Researcher: The target is the bacterial RNA-binding protein YhbY: MQLAGFQRKHLKGLAHGLKPIVFVGKEGLTDPVHDAVEEALLGHELIKVRFLDFKDQRKDLAEKLAKKSQSALVGMIGHLAILYRPHPEPEHRRVELPTKKDKKEKKKDK

The starting antibody Fv, with heavy (HC) and light (LC) chains each numbered sequentially, is: VH: DVKLQESGGGLVQPGGSLKLSCAASGFTLSSGANSWVRQTPEKRLEWVAYINYSGDRTYYPDTVKGRFTISRDNAKNTLYLQMNSLKEDTAMYYCARMQYTGDYNTFDSVWGAGTTVTVSS VL: DIQMTQSPSSLSASLGGKVTITCKASQDIYELLAWYQHKPGKGPRLLIHYADTLQPGIPSRFSGSGSGRDYSFSISNLEPEDIATYYCLQNFLYRTFGGGTKLEIK

Folding the sequences together gives this model.
């Protein structure tokens, strides 16, 4: 999933106050971790994943999580990864992702 | 209204099999993960099966692994639990919606009334 | 699999009193712990998630705390409707319920 820069900035802002709800321990990207990511994305669309280890590998592991879950890696903040995937059913979506039209309206209102 | 209705319980001999059904209305089962949970006669709650959003991953605790199979029929909006080689499995069985609109990783507060499975000779 | 040890298995307390229930996990669960109330004939009711966060509509006399492997749940100002069995649930690695605590009010 690809995100524009203004979309990434928007999602990072929304994620600021979120608690991590998925944790990756020393055992790495196990099946339970992948299932936890899937459930978290379905429930919240925008999540933080906390790495409890893997200092030098965290970004690579986060990219693997995003690929497996078909989500976007919005960014990394230290040991946290921010993942985003809109709910597959539009009526259940809660995270509003700005479009080019929204960007033009925001710029015009300034 | 969101409703879950379990059925298919009954009396079965040790070593026997049953298939439980859970019909959902008011929401789509495949919009999230689903689980089966049982309450034993001793009033313990035990999670016994999980199926993810896409249906391509399932998980079971060791106590039932290899004997129980969770599945979902999206066209019928129905969750199933196939139980084989029954032994110490007497319980009230509930299907549960996984909470995805409120707080993460917990069962919904609304469950069905359950269906009773009794394993007895 | 993660084991959850819940204590005590039963409690008897007076109206208006306070009770405390504990759960100990076999490993760190990073506050991914919930507390449920279960009454006969109904499915369990979620009270608290993420160890200490009260569900909307749940009275503030219910509370939770803890970290690591050790978690506590309390009910203050006990009311007759609090007669139930209470369970902890870890949801860090799939799901494991504690053994339950039956609360009676005398």
């Amino acid at each position: 999933m690809q995100l524009a820069g203004f979309q990434r900035k928007h999602l990072k802002g929304l994620a600021h106050g979120l608690k991590p709800i998925v944790f990756v321990g020393k055992e790495g990207l196990t099946d339970p971790v992948h299932d936890a990511v899937e459930e978290a994305l379905l429930g919240h669309e925008l999540i933080k994943v906390r790495f409890l280890d893997f200092k030098d590998q965290r970004k690579d592991l986060a990219e693997k999580l995003a690929k497996k879950s078909q989500s976007a890696l919005v960014g990394m903040i230290g040991h946290l990864a921010i993942l985003y995937r809109p709910h597959p059913e539009p009526e259940h979506r809660r995270v509003e992702l700005p479009t080019k039209k929204d960007k033009k309206e925001k710029k015009k209102d300034k | 209204d969101v409703k879950l209705q379990e059925s298919g319980g009954g009396l079965v001999q040790p070593g026997g099999s049953l298939k439980l059904s859970c019909a959902a209305s008011g929401f789509t089962l495949s919009s999230g993960a689903n689980s089966w949970v049982r309450q034993t006669p001793e009033k313990r709650l035990e999670w016994v099966a999980y199926i993810n959003y896409s249906g391509d991953r399932t998980y079971y605790p060791d106590t039932v692994k290899g004997r129980f199979t969770i599945s979902r029929d999206n066209a019928k909006n129905t969750l199933y639990l196939q139980m084989n080689s029954l032994k110490e499995d007497t319980a009230m069985y509930y299907c549960a919606r996984m909470q995805y609109t409120g707080d993460y990783n917990t069962f919904d507060s609304v469950w069905g009334a359950g269906t009773t499975v009794t394993v007895s000779s | 699999d993660i084991q959850m040890t819940q204590s005590p298995s039963s409690l008897s307390a007076s109206l208006g009193g306070k009770v405390t229930i504990t759960c100990k996990a076999s490993q760190d669960i990073y506050e991914l712990l919930a507390w449920y109330q279960h009454k006969p004939g109904k499915g369990p009711r979620l009270l608290i998630h993420y160890a200490d966060t009260l569900q909307p509509g749940i009275p503030s006399r219910f509370s939770g705390s803890g970290s690591g492997r050790d978690y506590s749940f309390s009910i203050s100002n006990l009311e007759p409707e609090d007669i139930a069995t209470y369970y902890c649930l870890q949801n860090f690695l799939y799901r494991t319920f504690g053994g339950g605590t039956k609360l009676e009010i005398k």

Modeller: All structures and outcomes here are computed, not measured, and may not reflect real binding.

Researcher: Does HC Y100A with LC R95D help or hurt?

Modeller: Neither, in the prediction. HC Ala100 gives up tyrosine's packing against target Leu42 and Gly43, and LC Asp95 cannot keep arginine's salt bridge to target Glu39. The pose shifts, and new contacts, including LC Phe92 against target Leu52, may compensate.

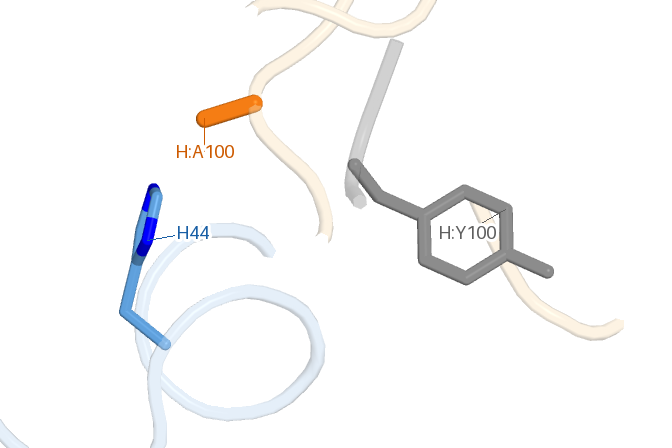
HC Y100A near target His44, with the old side chain gray, the new one orange and target residues blue. Each close-up shows one of several predicted models, with close polar atoms joined by dashes; the description keeps to bonds found in a majority of the models.

Researcher: True or false: HC Y50N with HC Y104V would outperform the best design so far, still the starting one.

Modeller: False, they are predicted to tie. HC Asn50 loses the hydrogen bond to target Glu39, while HC Val104 loses packing on target Ile21 and a backbone hydrogen bond to His44. The contacts don't explain this tolerance.

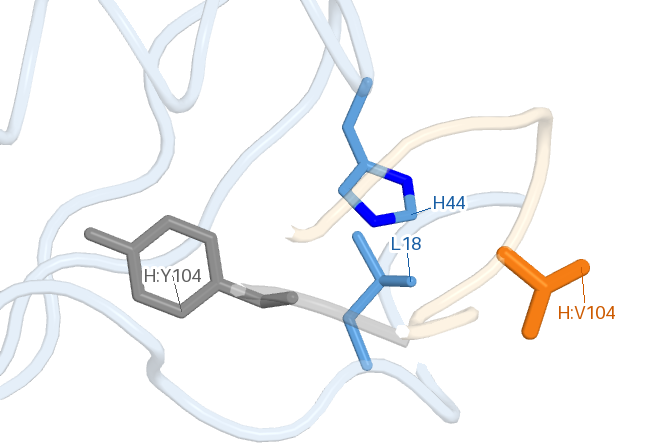
HC Y104V beside target Leu18 and His44.

Researcher: True or false: the variant with HC Y50F and LC Y50P binds less tightly.

Modeller: True, far less tightly by prediction, with no reliable pose. Phenylalanine lacks the hydroxyl for bonding to target Glu39. Proline removes a tyrosine that lies against target Lys19 and Ile21 and hydrogen-bonds to Pro20's backbone, and it may also distort the loop.

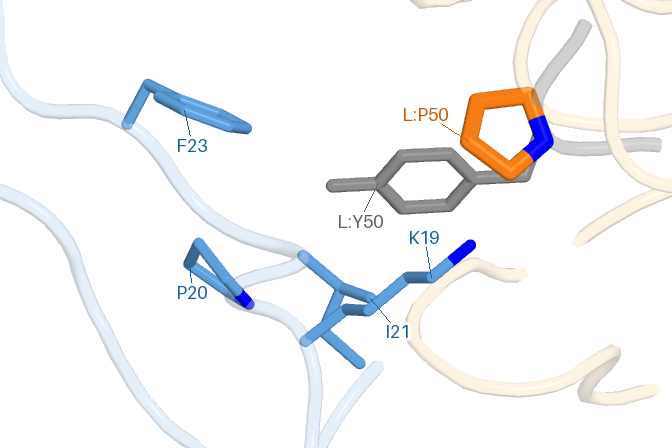
LC Y50P overlaid on the earlier pose, near target Lys19, Pro20, Ile21 and Phe23.

Researcher: Is the variant with HC A33T and HC Y100W a stronger binder or a weaker one?

Modeller: A stronger predicted binder, and it becomes the best design so far. HC Thr33 rests against target Glu39, as alanine does. In CDR-H3, Trp100 trades tyrosine's contacts with target Leu42, Gly43 and Arg94 for Ile21, Ala40 and His44. Its broad ring plausibly suits that partly hydrophobic patch, though either substitution could contribute.

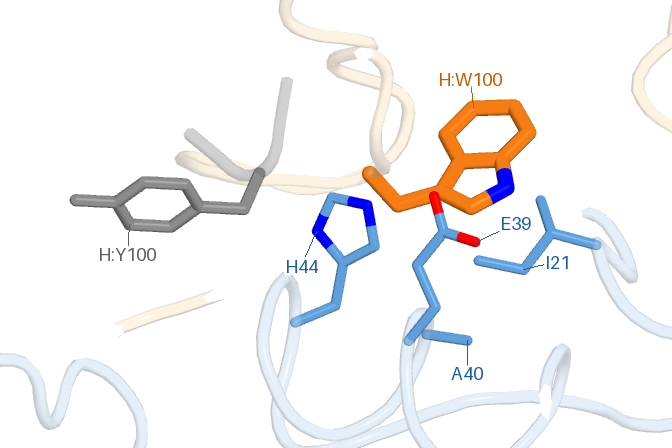
HC Y100W among target Ile21, Glu39, Ala40 and His44.

Researcher: Is binding lost with HC N105S?

Modeller: Yes, predicted binding declines. Asparagine only brushes target Lys19, Ile21 and His44, and the shorter serine no longer reaches Ile21. Such faint contacts hardly explain the drop; perhaps asparagine helps shape CDR-H3.

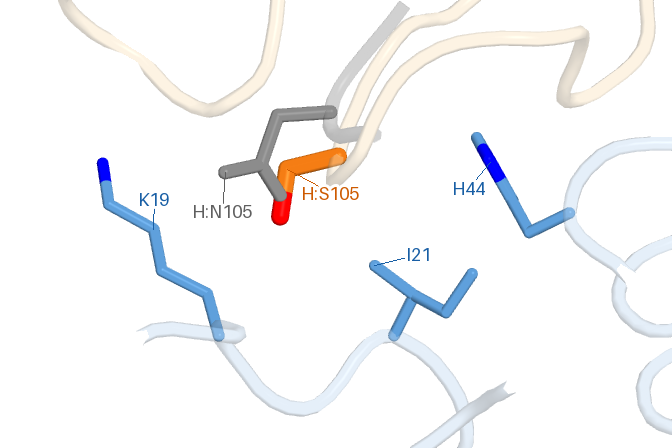
HC N105S near target Lys19, Ile21 and His44.

Researcher: Might HC N52Y be expected to bind more poorly?

Modeller: No, modelled binding is similar. Asparagine grazes target Asp35, whereas tyrosine reaches Glu38 and Arg85 with hydrogen bonds. However, HC Thr33 and Gln99 lose their packing against target Glu39, possibly cancelling the gain.

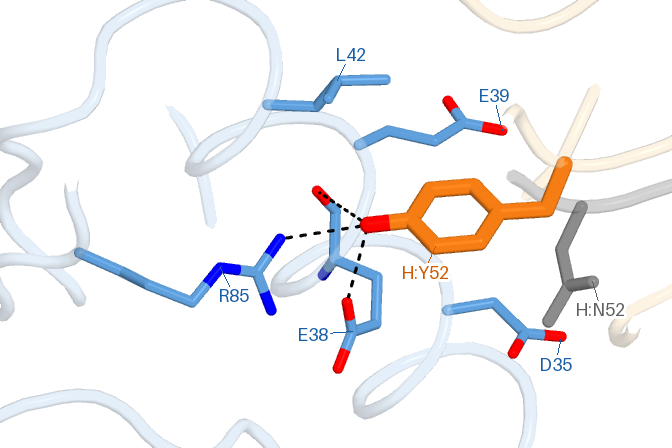
HC N52Y near target Asp35, Glu38, Glu39 and Arg85.

Researcher: Does HC G102L with LC Y94S help or hurt?

Modeller: It is predicted to hurt. HC Leu102 adds packing against target His44 and Arg94 but loses glycine's backbone hydrogen bond to Gly43. LC Ser94 seems too short to replace tyrosine's contact with target Pro32 and hydrogen bond to Asp35. Either loss could matter.

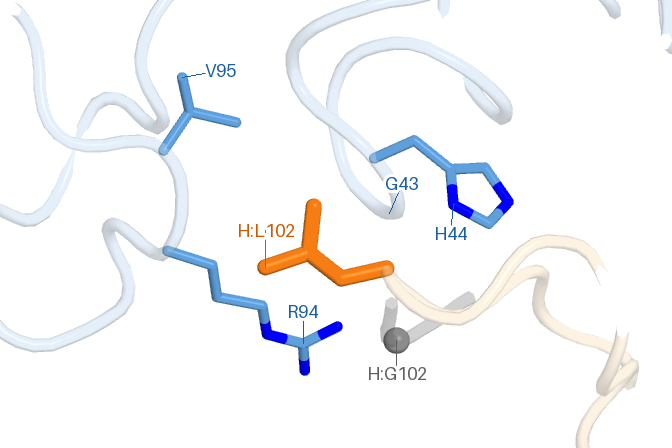
HC G102L beside target Gly43, His44 and Arg94.

Researcher: True or false: LC L32Y with LC L93I would outperform the best design so far.

Modeller: False, it is expected to fall far short, and no convincing pose emerges. LC Leu32 sits against target Ile21 and Phe23, and LC Leu93 against target Pro32. A bulkier ring or earlier side-chain branching might spoil these hydrophobic fits.

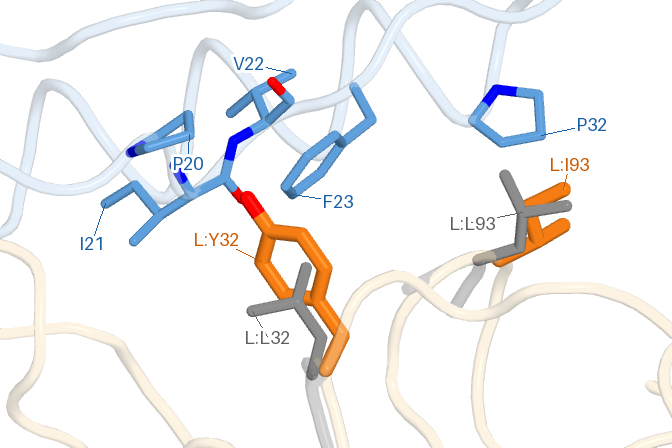
LC L32Y and L93I overlaid on the earlier pose, near target Ile21, Phe23 and Pro32.

Researcher: True or false: the HC Y59F variant binds less tightly.

Modeller: False, computed binding is roughly equal. Neither ring makes lasting contact with the target, so the hydroxyl appears dispensable. Elsewhere, HC Gly102 loses hydrogen bonds while HC Tyr104 gains one to target Lys48's backbone.

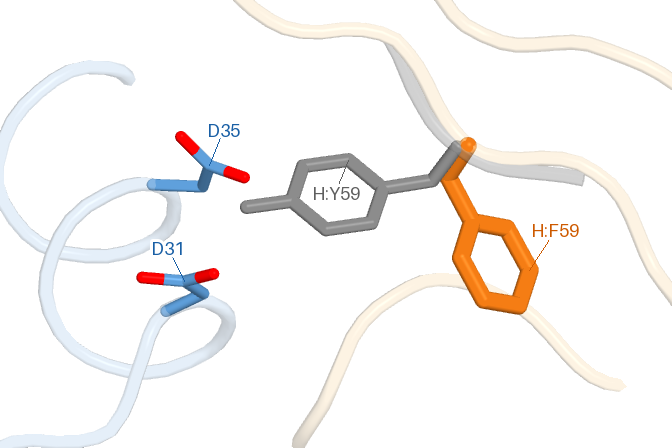
HC Y59F with target Asp31 and Asp35.

Researcher: Does HC Y53W make a stronger binder or a weaker one?

Modeller: A weaker one, according to the prediction. Tryptophan keeps tyrosine's packing against target Leu42 and Pro88 and adds a hydrogen bond to Glu38. The contacts don't account for the decline, and they show that touching more need not help.

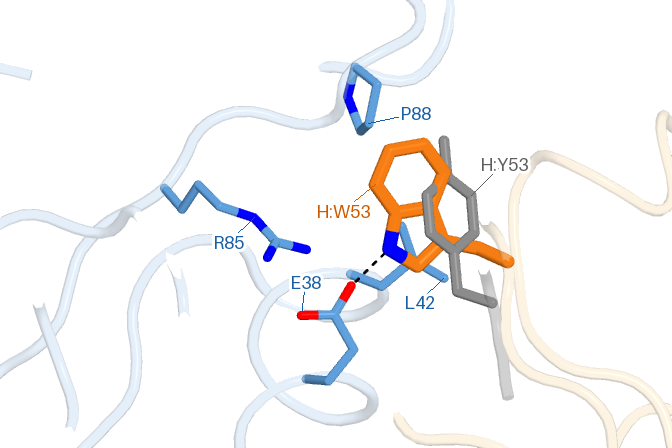
HC Y53W near target Glu38, Leu42 and Pro88.

Researcher: Is binding lost with HC Y104F and HC F107Y?

Modeller: No, it should be preserved in the model. HC Phe104 keeps tyrosine's contact with target Leu18 and adds Leu46 and Val95, fitting company for a nonpolar ring. HC Tyr107 loses only a glancing contact with target Glu39. Neither substitution is carried forward.

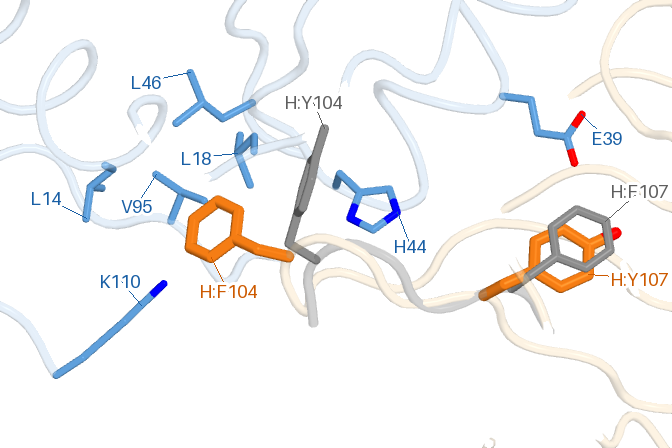
HC Y104F and F107Y with target Leu18, Glu39, Leu46 and Val95.

Researcher: Might HC Y50W with HC T101I bind more poorly?

Modeller: Yes, much poorer binding is expected, without a dependable pose. HC Tyr50 only skims target Asp35 and Glu39 in the best design so far, and HC Thr101 skims Gly43 and His44. Larger, more hydrophobic replacements may crowd these polar edges, but their effects can't be separated.

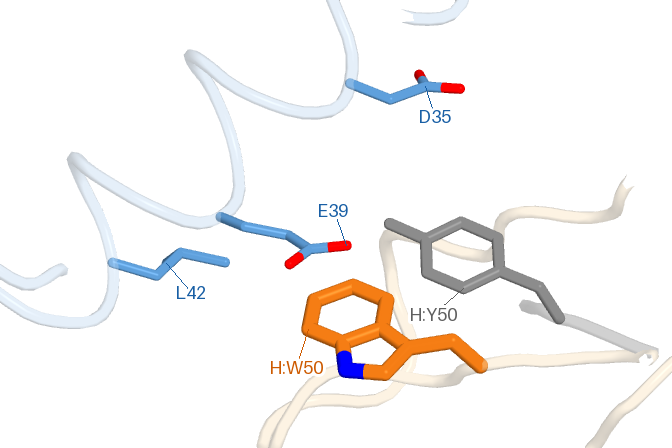
HC Y50W near target Asp35, Glu39 and Leu42.

Researcher: Does HC Y59F with LC Y50N help or hurt?

Modeller: It hurts predicted binding severely. LC Asn50 loses tyrosine's packing against target Lys19 and Ile21 and its bond to Pro20's backbone. HC Phe59 now touches target Asp31 and Asp35, and HC Trp100 leaves Ile21 and His44. Since HC Y59F alone is neutral, losing the LC tyrosine is the likely cause.

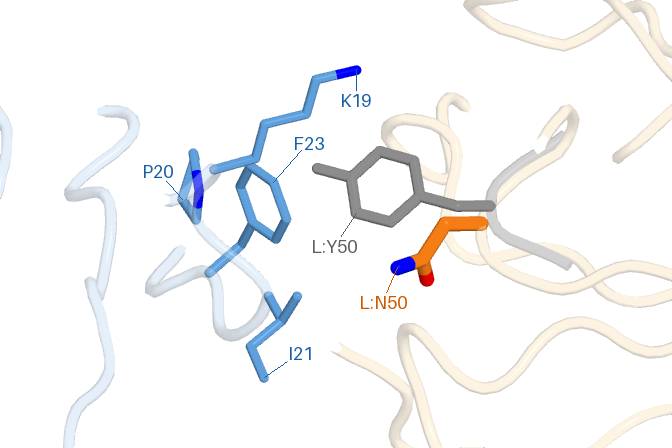
LC Y50N beside target Lys19, Pro20 and Ile21.

Researcher: True or false: LC T53N with LC F92L would outperform the best design so far.

Modeller: True, it is predicted to, and both substitutions carry forward. LC position 53 stays clear of the target, while LC Leu92 keeps phenylalanine's hydrophobic contact with target Phe23. HC Tyr50 gains a hydrogen bond to target Glu39, although other contacts lapse. The Fv may sit better, but neither substitution can be credited alone.

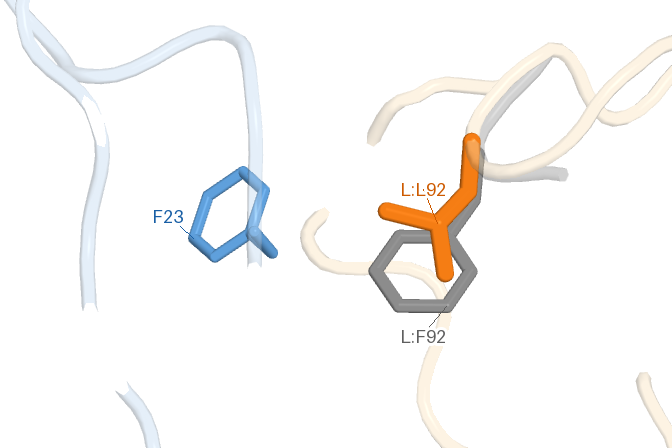
LC F92L against target Phe23.

Researcher: True or false: the HC W100I variant binds less tightly.

Modeller: True, modelled binding is weaker. Tryptophan spans target Ile21, Glu39, Ala40 and His44, while isoleucine merely grazes Glu39 and Gly43. A new salt bridge from HC Asp103 to target Arg94 doesn't make up the difference. In this design, the ring's reach seems to matter beyond hydrophobicity.

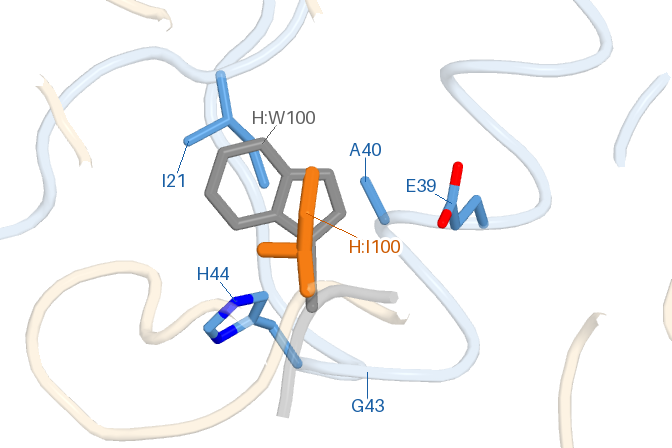
HC W100I among target Ile21, Glu39, Ala40, Gly43 and His44.

Researcher: Is the LC Y30H variant a stronger binder or a weaker one?

Modeller: Stronger, in the prediction, so it is kept. Histidine lies against target Phe23 and Leu52, just as tyrosine does. Meanwhile HC Tyr53 gains contact with target Glu38, and HC Tyr104 with target Ile21. The smaller ring may let the whole interface settle.

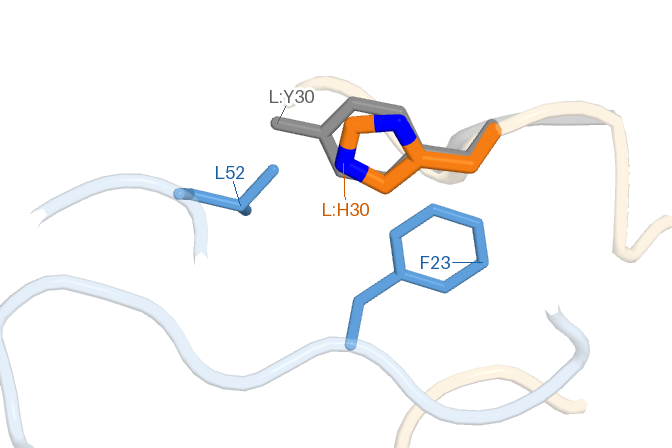
LC Y30H against target Phe23 and Leu52.

Researcher: Which design is best overall?

Modeller: The one combining HC A33T and Y100W with LC Y30H, T53N and F92L. It has a confidently modelled interface and far better predicted binding than the start: VH: DVKLQESGGGLVQPGGSLKLSCAASGFTLSSGTNSWVRQTPEKRLEWVAYINYSGDRTYYPDTVKGRFTISRDNAKNTLYLQMNSLKEDTAMYYCARMQWTGDYNTFDSVWGAGTTVTVSS VL: DIQMTQSPSSLSASLGGKVTITCKASQDIHELLAWYQHKPGKGPRLLIHYADNLQPGIPSRFSGSGSGRDYSFSISNLEPEDIATYYCLQNLLYRTFGGGTKLEIK

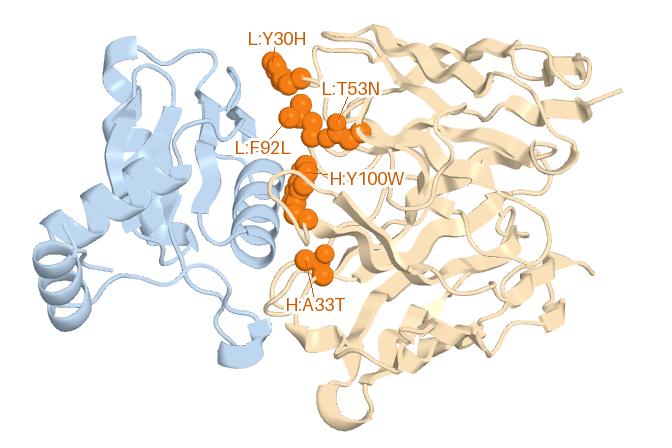
The final complex, with the target pale blue, the binder pale orange and substituted side chains as orange spheres.

Researcher: What does this target want from a binder?

Modeller: The predictions favor tryptophan at HC 100, covering target Ile21, Ala40 and His44, and tyrosine at LC 50, along target Lys19 and Pro20. Around target Phe23 they favor moderately sized side chains: LC His30, Leu32 and Leu92.

Hydrogen-bond donors and positive charges face the target's acidic helix. HC Arg57 and LC Tyr94 meet Asp35, and HC Tyr50 and LC Arg95 meet Glu39, although those last two can be replaced without predicted loss in certain pairings.

They disfavor shrinking HC Trp100, HC Asn105 or LC Tyr50, and enlarging HC Tyr53. More tentatively, since the evidence comes from paired substitutions, they favor keeping LC Leu93 and Tyr94 and avoiding extra bulk at LC 32 and HC 50, 101 and 102.